# Nanobody design against a putative quinol monooxygenase from Dokdonia

Target sequence: MISVTAIWTIRKGKESEAISALKILASKVEALEPDTLLYIPQSINTKGYSNPTPNPNDILFVEMYKDQAAFDFHLYGPNGEKDPSGSFVDFVNEYGHLFEWDDTTNMPKMIVTALSAFTGFVREGMTFHCKP

Starting nanobody, numbered sequentially along the chain: QVQLQESGGGLVQAGGSLRLTCALSERVSDTYTLGWFRQPPGKEREFVASLLLSLDRTHYTDSVKGRFTISRDNAENTLYLQMNSLKTEDTAVYYCAATKNPFNVKPEVYNYWGQGTQVTVSS

In silico complex, binder last:
Amino acid sequence: MISVTAIWTIRKGKESEAISALKILASKVEALEPDTLLYIPQSINTKGYSNPTPNPNDILFVEMYKDQAAFDFHLYGPNGEKDPSGSFVDFVNEYGHLFEWDDTTNMPKMIVTALSAFTGFVREGMTFHCKP
Amino acid sequence: QVQLQESGGGLVQAGGSLRLTCALSERVSDTYTLGWFRQPPGKEREFVASLLLSLDRTHYTDSVKGRFTISRDNAENTLYLQMNSLKTEDTAVYYCAATKNPFNVKPEVYNYWGQGTQVTVSS
């Protein structure tokens, strides 16, 4: 099992459009990626406790994949890095202009962290209710 | 399936200009990134410039930024590299290439390559 967190920054003035696009992305991932076990884009709660203060346009993704093949499938689809397809690549090609890019690296301004859980639990019978 | 063919290379004096042309055998979808690479004498092939078609985003390696301009004529299925203020270190074989990977500047992710055109910059 592979845990991932990612942070993408929405461009100033594109907040409503980006949130709408992210809802579409999450729905496609749920429908098309059975080995993506958890996929939760989240906006910053500007009324909540944060230290240090985050950029209010950051979107934090909490993600979980069955294995490395599931994560690679999310990124590139079935044909790999040389012939990418699928929900994530389609999102970048259609909605990438809504987010900050790092012109030095030619990549979105994002932090992606792959994680290994060493302990923890999920309560039995939990369901996720943040759908529109 | 798309085939790429470069032209416009040659000998030019330092400080001069040259325009490279890459003819594509067919129109490619907007999901492609089109790129220019170069291989200096005795060195590995290196990234020069790219154009991500879906977002109309250009990217340049630091050593050519401000001097080179990548552009496309979609009606003619043609990619260009305008090279200004040429330096002797710009001497290389220049290749055009295409990939569907929107992020990578690495030659390993490019599926389609031209044959190359020689650019020689004399002092």

All structures and effects on binding described here came from computational prediction, not from laboratory measurement.

## CDR2 and the surface around target Trp101

All told, the S54G, R57S, P102F variant was predicted to bind the target far more weakly than the starting design. Originally, binder Ser54 hydrogen-bonded to target Asn93, binder Arg57 lay against target Trp101 and formed a salt bridge with Asp103, and Pro102 in CDR3 rested on target Val92. The variant could not be placed reliably, so its contacts were unknown and no single edit could be blamed. The starting design remained the current lead.

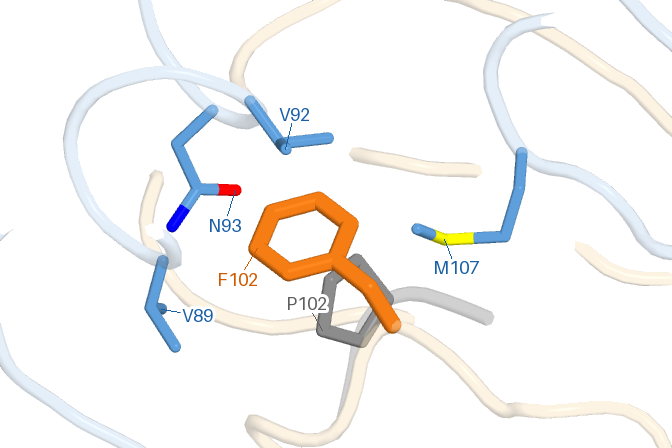
P102F is shown near target Val89, Val92, Asn93 and Met107, with the old side chain in gray, the new one in orange and target residues in blue. Here and below, any dashes link polar atoms that lie close in one sampled model; the discussion ignores those that don't recur across predictions.

In this binder, L52F sharply reduced predicted binding. Leu52 in CDR2 had packed against target Trp101, but the phenylalanine version yielded no dependable model of the complex. An aromatic ring is a chemically reasonable partner for tryptophan, and the contacts offered no explanation. The edit was dropped.

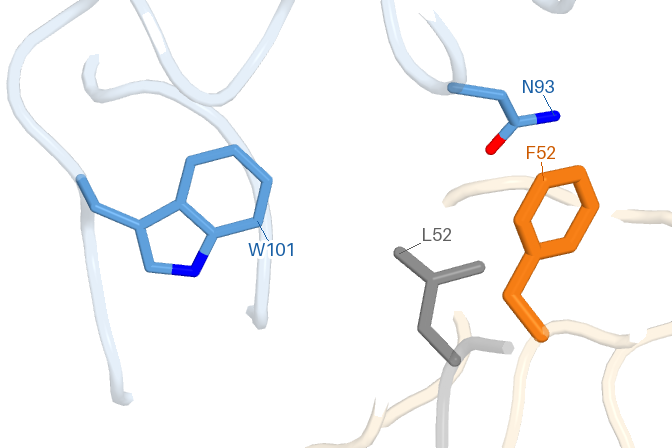
L52F is shown with target Asn93 and Trp101.

## CDR1 and the target helix at Asp90

With T31R on the binder, predicted binding rose against the current lead. Thr31 in CDR1 had only grazed target Asn93. Arginine lay against both Asp90 and Asn93 and formed a salt bridge with Asp90. Its length and positive charge probably let it reach an acidic part of the helix that threonine could not use. This variant became the current lead.

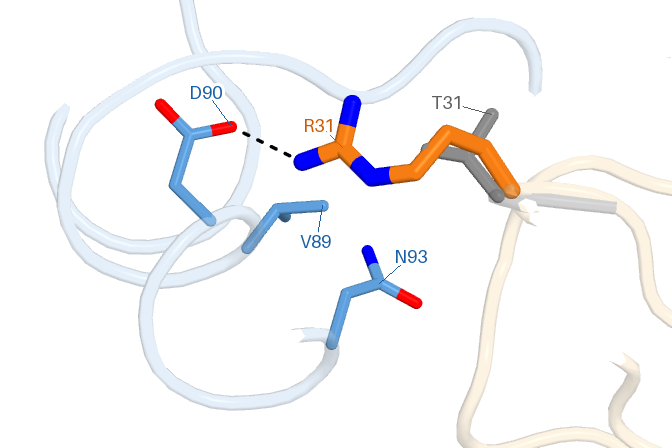
T31R is shown with target Val89, Asp90 and Asn93.

## CDR2 and the target loop from Trp101 to Met107

Overall, the L52N variant was expected to bind much more weakly than the current lead. Leu52 now made only light contact with target Asn93 and Trp101, and asparagine kept just the brush with Asn93. Binder Ser54 gained a hydrogen bond to the Asn93 backbone, but Arg31 lost its packing on that residue, and binder Glu108 lost a backbone hydrogen bond to target Lys82. A polar amide probably suited the surroundings of Trp101 poorly, and the edit was discarded.

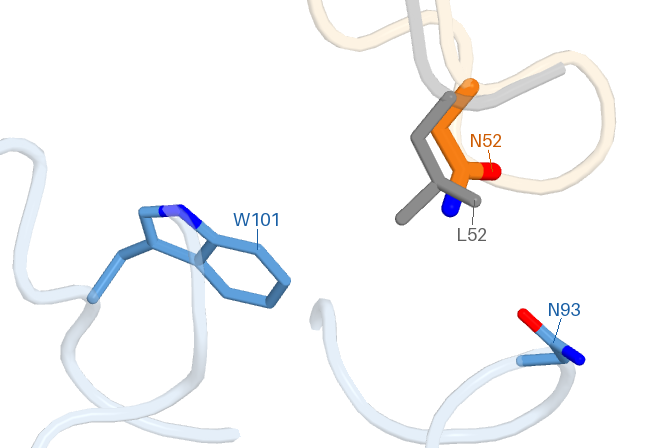
L52N is shown with target Asn93 and Trp101.

H59R reduced the modelled binding of this nanobody. His59 in CDR2 had hydrogen-bonded to the backbone of target Asp103 and packed against Thr104 and Asn106. Arginine bonded to the Thr105 backbone instead and kept only the Asn106 packing. The longer side chain may have fitted this loop less well, and gains elsewhere, including a hydrogen bond from binder Arg57 to Asn106, did not compensate. His59 stayed.

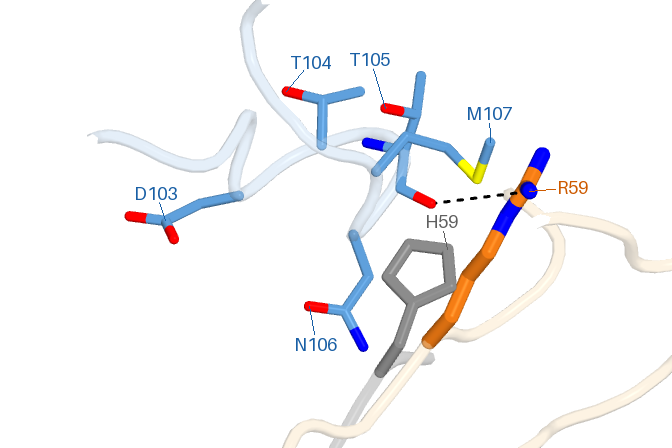
H59R is shown with the target loop from Asp103 to Met107.

With L52F on the binder, now alongside Arg31, predicted binding was about level with the current lead. Phenylalanine packed against target Trp101, which leucine had only skimmed. Binder Ser50 and Asn104 gained hydrogen bonds to target Asn106, and binder Pro102 moved from target Val92 to Met107, while binder Phe103 left Val92 and Pro108. These gains and losses seemed to cancel, and the lead was unchanged. The contrast with the earlier L52F variant suggested that this edit depended on its background.

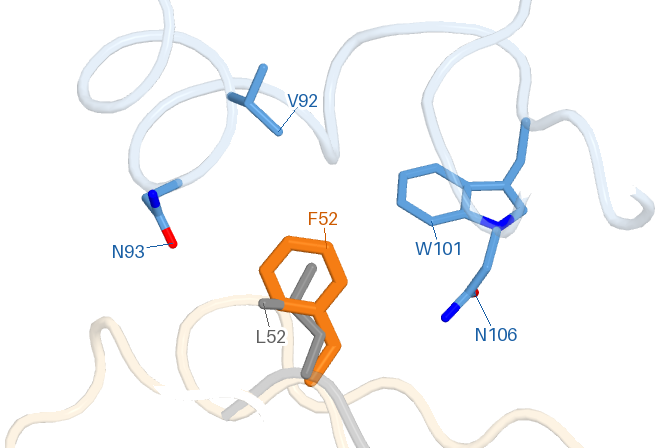
L52F is shown with target Val92, Asn93, Trp101 and Asn106.

Taken together, L51F, L52F and H59S gave a variant predicted to bind more strongly. Within CDR2, Phe52 packed against both target Val92 and Trp101. Ser59 kept the hydrogen bond to the Asp103 backbone and the packing on Asn106, though not that on Thr104. Phe51 merely brushed Asn106, where leucine had made no consistent contact.

Binder Ser50 and the Arg57 backbone also gained hydrogen bonds to target Asn106. In CDR3, Pro102 moved from target Val92 to Val89, and Phe103 gave up Val92 and Pro108. This comparison could not divide the credit among the edits, and all three were carried into the current lead.

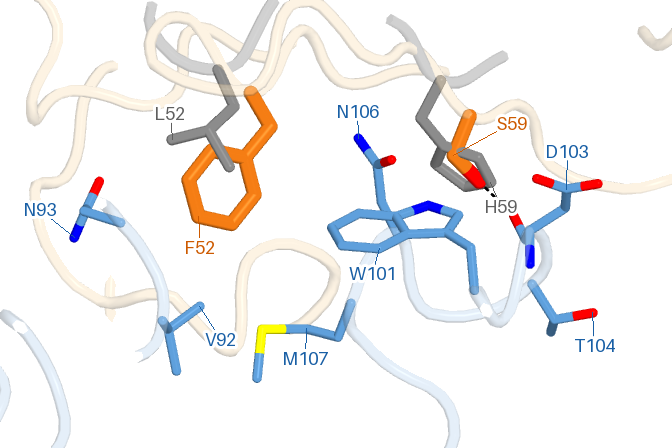
H59S and L52F are shown with target residues including Val92, Trp101, Asp103 and Asn106.

In this binder, F52R greatly reduced predicted binding. Arginine exchanged the ring's packing on target Val92 and Trp101 for hydrogen bonds to Asn93 and the Asn106 backbone. Binder Arg31 lost its packing on Asn93 and a salt bridge it had made with target Glu94 in the current lead, and Arg57 lost its backbone bond to Asn106. As with asparagine, a polar group seemed a poor substitute on this hydrophobic patch. Phe52 was retained.

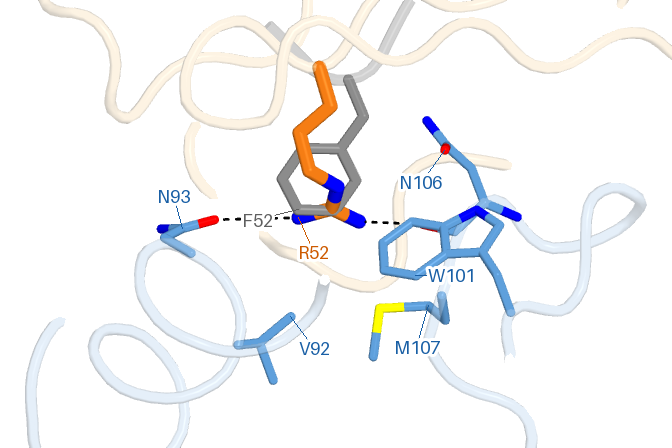
F52R is shown with target Val92, Asn93, Trp101, Asn106 and Met107.

With S59H restoring the original histidine, computed binding fell relative to the current lead. Histidine kept the hydrogen bond to the target Asp103 backbone and packed against Asp103 and Asn106. However, the Arg57 backbone lost its bond to target Asn106, and binder Asn104 traded its bond to the Asn106 backbone for another to the same residue. This reversal isolated a benefit from Ser59, which was kept. Its small size plausibly let neighboring binder residues settle around Asn106.

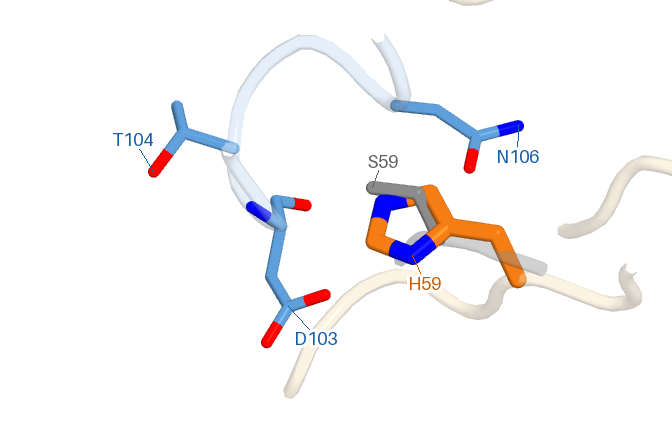
S59H is shown with target Asp103, Thr104 and Asn106.

## CDR3 at target Glu81 and CDR2 at target Asp103

All told, the S54N, T58Y, N101E variant was expected to bind far more weakly. In the current lead, binder Ser54 hydrogen-bonded to target Asn93, Thr58 lightly touched target Asn106, and Asn101 in CDR3 hydrogen-bonded to the backbone of target Glu81. No credible binding arrangement emerged for the variant. A glutamate near Glu81 might have been repelled, but either CDR2 edit could also have been responsible. None was kept.

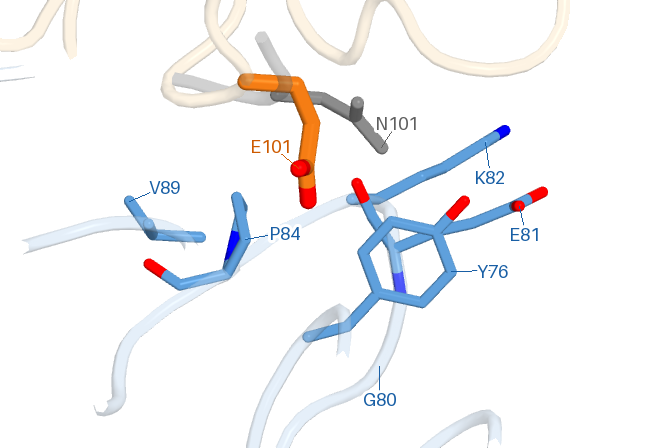
N101E is shown near target Tyr76, Glu81, Lys82 and Pro84, with the variant laid onto the earlier design's pose.

On its own, N101S reduced predicted binding. Serine lost the hydrogen bond to the target Glu81 backbone and made only faint contact with Glu81 and Pro84. It was probably too short to do the work of the asparagine amide, so Asn101 stayed.

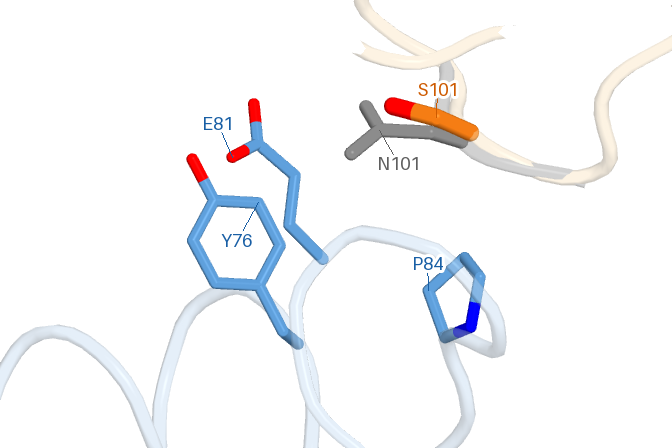
N101S is shown with target Tyr76, Glu81 and Pro84.

With S54Y, R57S and P102F on the binder, modelled binding fell far below the current lead. The edits replaced the serine bonded to target Asn93, the arginine paired with target Asp103 and the proline now resting on target Val89 and Met107. The complex again could not be modelled with confidence. Bulky rings may have crowded the interface, but their effects could not be separated from the loss of arginine. The lead stood.

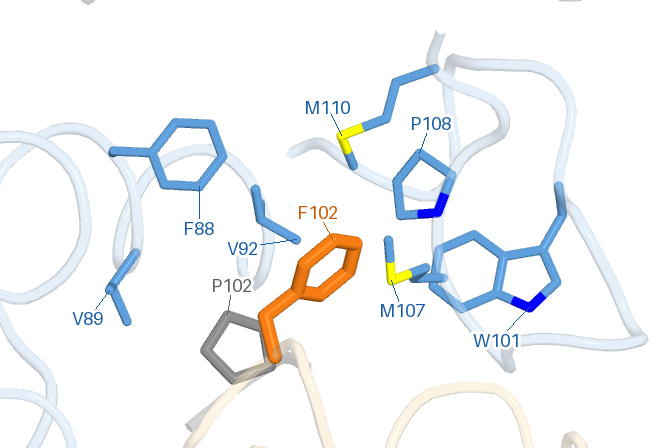
P102F is shown with target residues including Val89, Val92, Trp101 and Met107.

The R57S variant, with no other edit, was predicted to bind much more weakly. Serine still touched target Trp101, kept the backbone bond to Asn106 and added another hydrogen bond to it. It also removed a positive charge from beside target Arg11. Yet the salt bridge with target Asp103 disappeared, as did the bond from binder Asn104 to the Asn106 backbone. The salt bridge apparently outweighed any repulsion from Arg11, and its loss may have contributed in both earlier variants containing R57S. Arg57 was retained.

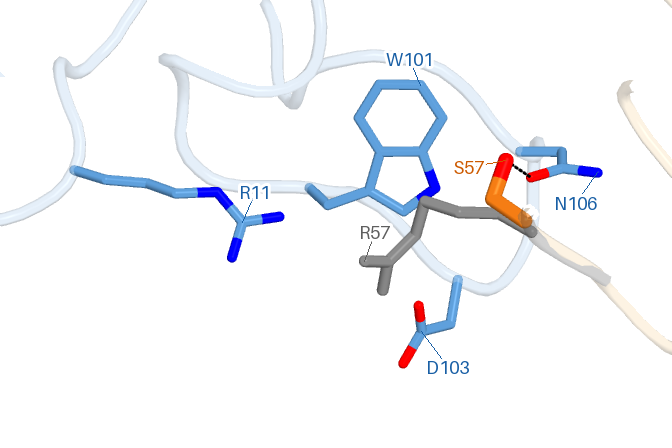
R57S is shown with target Arg11, Trp101, Asp103 and Asn106.

## CDR2 and CDR3 around target Asn106 and Met107

In combination, F52N, S59G and N104D sharply reduced expected binding. Asn52 lost the packing on target Val92 and Trp101, Gly59 lost the hydrogen bond to the target Asp103 backbone, and binder Asp104 lost the bond to the Asn106 backbone. Each made only glancing contacts. New hydrogen bonds from binder Tyr60 and Lys65 to target Thr104 did not make up the difference, and the Arg31 salt bridge to target Glu94 also went. The individual costs were unresolved, and the variant was set aside.

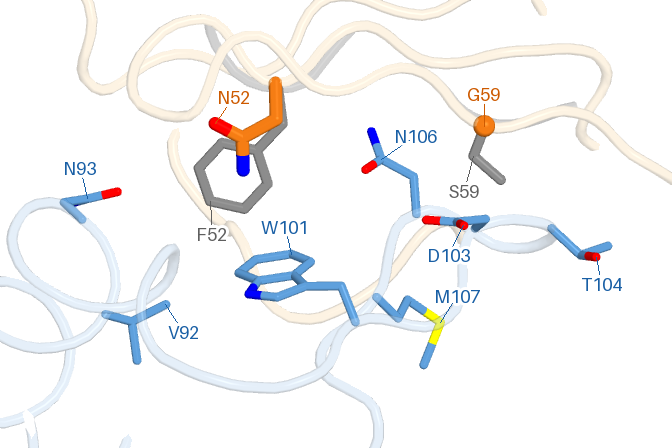
F52N and S59G are shown with target residues including Val92, Trp101, Asp103 and Asn106.

With F103M on the binder, predicted binding was down against the current lead. Phe103 in CDR3 had packed against target Tyr76, Phe88 and Met107, whereas methionine kept only Met107. A flexible chain, although hydrophobic, probably could not replace a flat ring against these aromatic neighbors. Phe103 stayed.

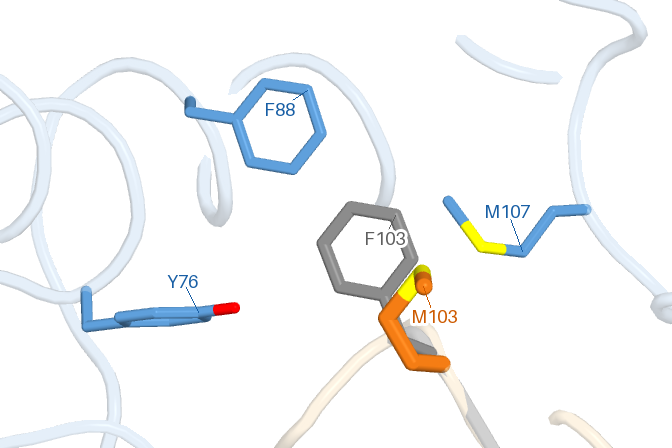
F103M is shown with target Tyr76, Phe88 and Met107.

## The interface as a whole

The best design carried T31R, L51F, L52F and H59S. It was predicted to bind far more strongly than the starting nanobody, with a confidently modelled interface.

Final sequence: QVQLQESGGGLVQAGGSLRLTCALSERVSDRYTLGWFRQPPGKEREFVASFFLSLDRTSYTDSVKGRFTISRDNAENTLYLQMNSLKTEDTAVYYCAATKNPFNVKPEVYNYWGQGTQVTVSS

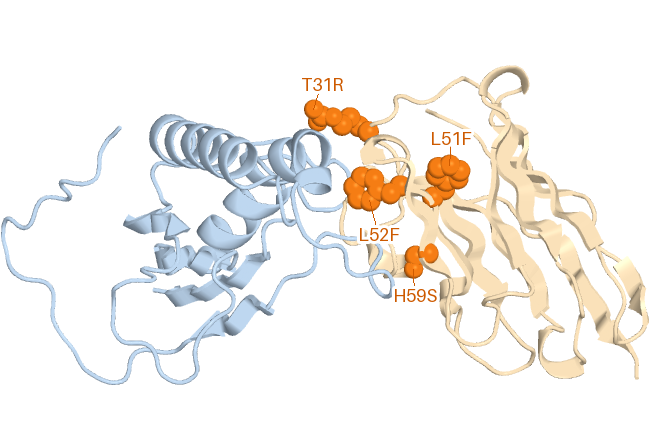
The final complex is shown with the target in pale blue, the binder in pale orange and the side chains that differ from the start as orange spheres.

The predictions favored a hydrophobic center flanked by positive charges. At the center, binder Phe52 covered target Val92 and Trp101, while Phe103 met target Tyr76, Phe88 and Met107. On the flanks, binder Arg31 paired with target Asp90 and Glu94, and Arg57 with target Asp103. They also favored a small serine at binder position 59 and asparagine at 101, each hydrogen-bonded to the target backbone.

Binder Ser54, Pro102 and Asn104 were changed only in combinations, so the case for keeping them was less direct. The salt bridge from binder Lys100 to target Asp83 was never tested. Phe51 had no isolated benefit, and Phe52 improved the design only in company with other edits.

The predictions argued against polar or charged side chains at binder position 52, bulkier ones at 59, serine at 57 or 101, and methionine at 103. New hydrogen bonds did not rescue variants that gave up the central packing or the salt bridge to target Asp103.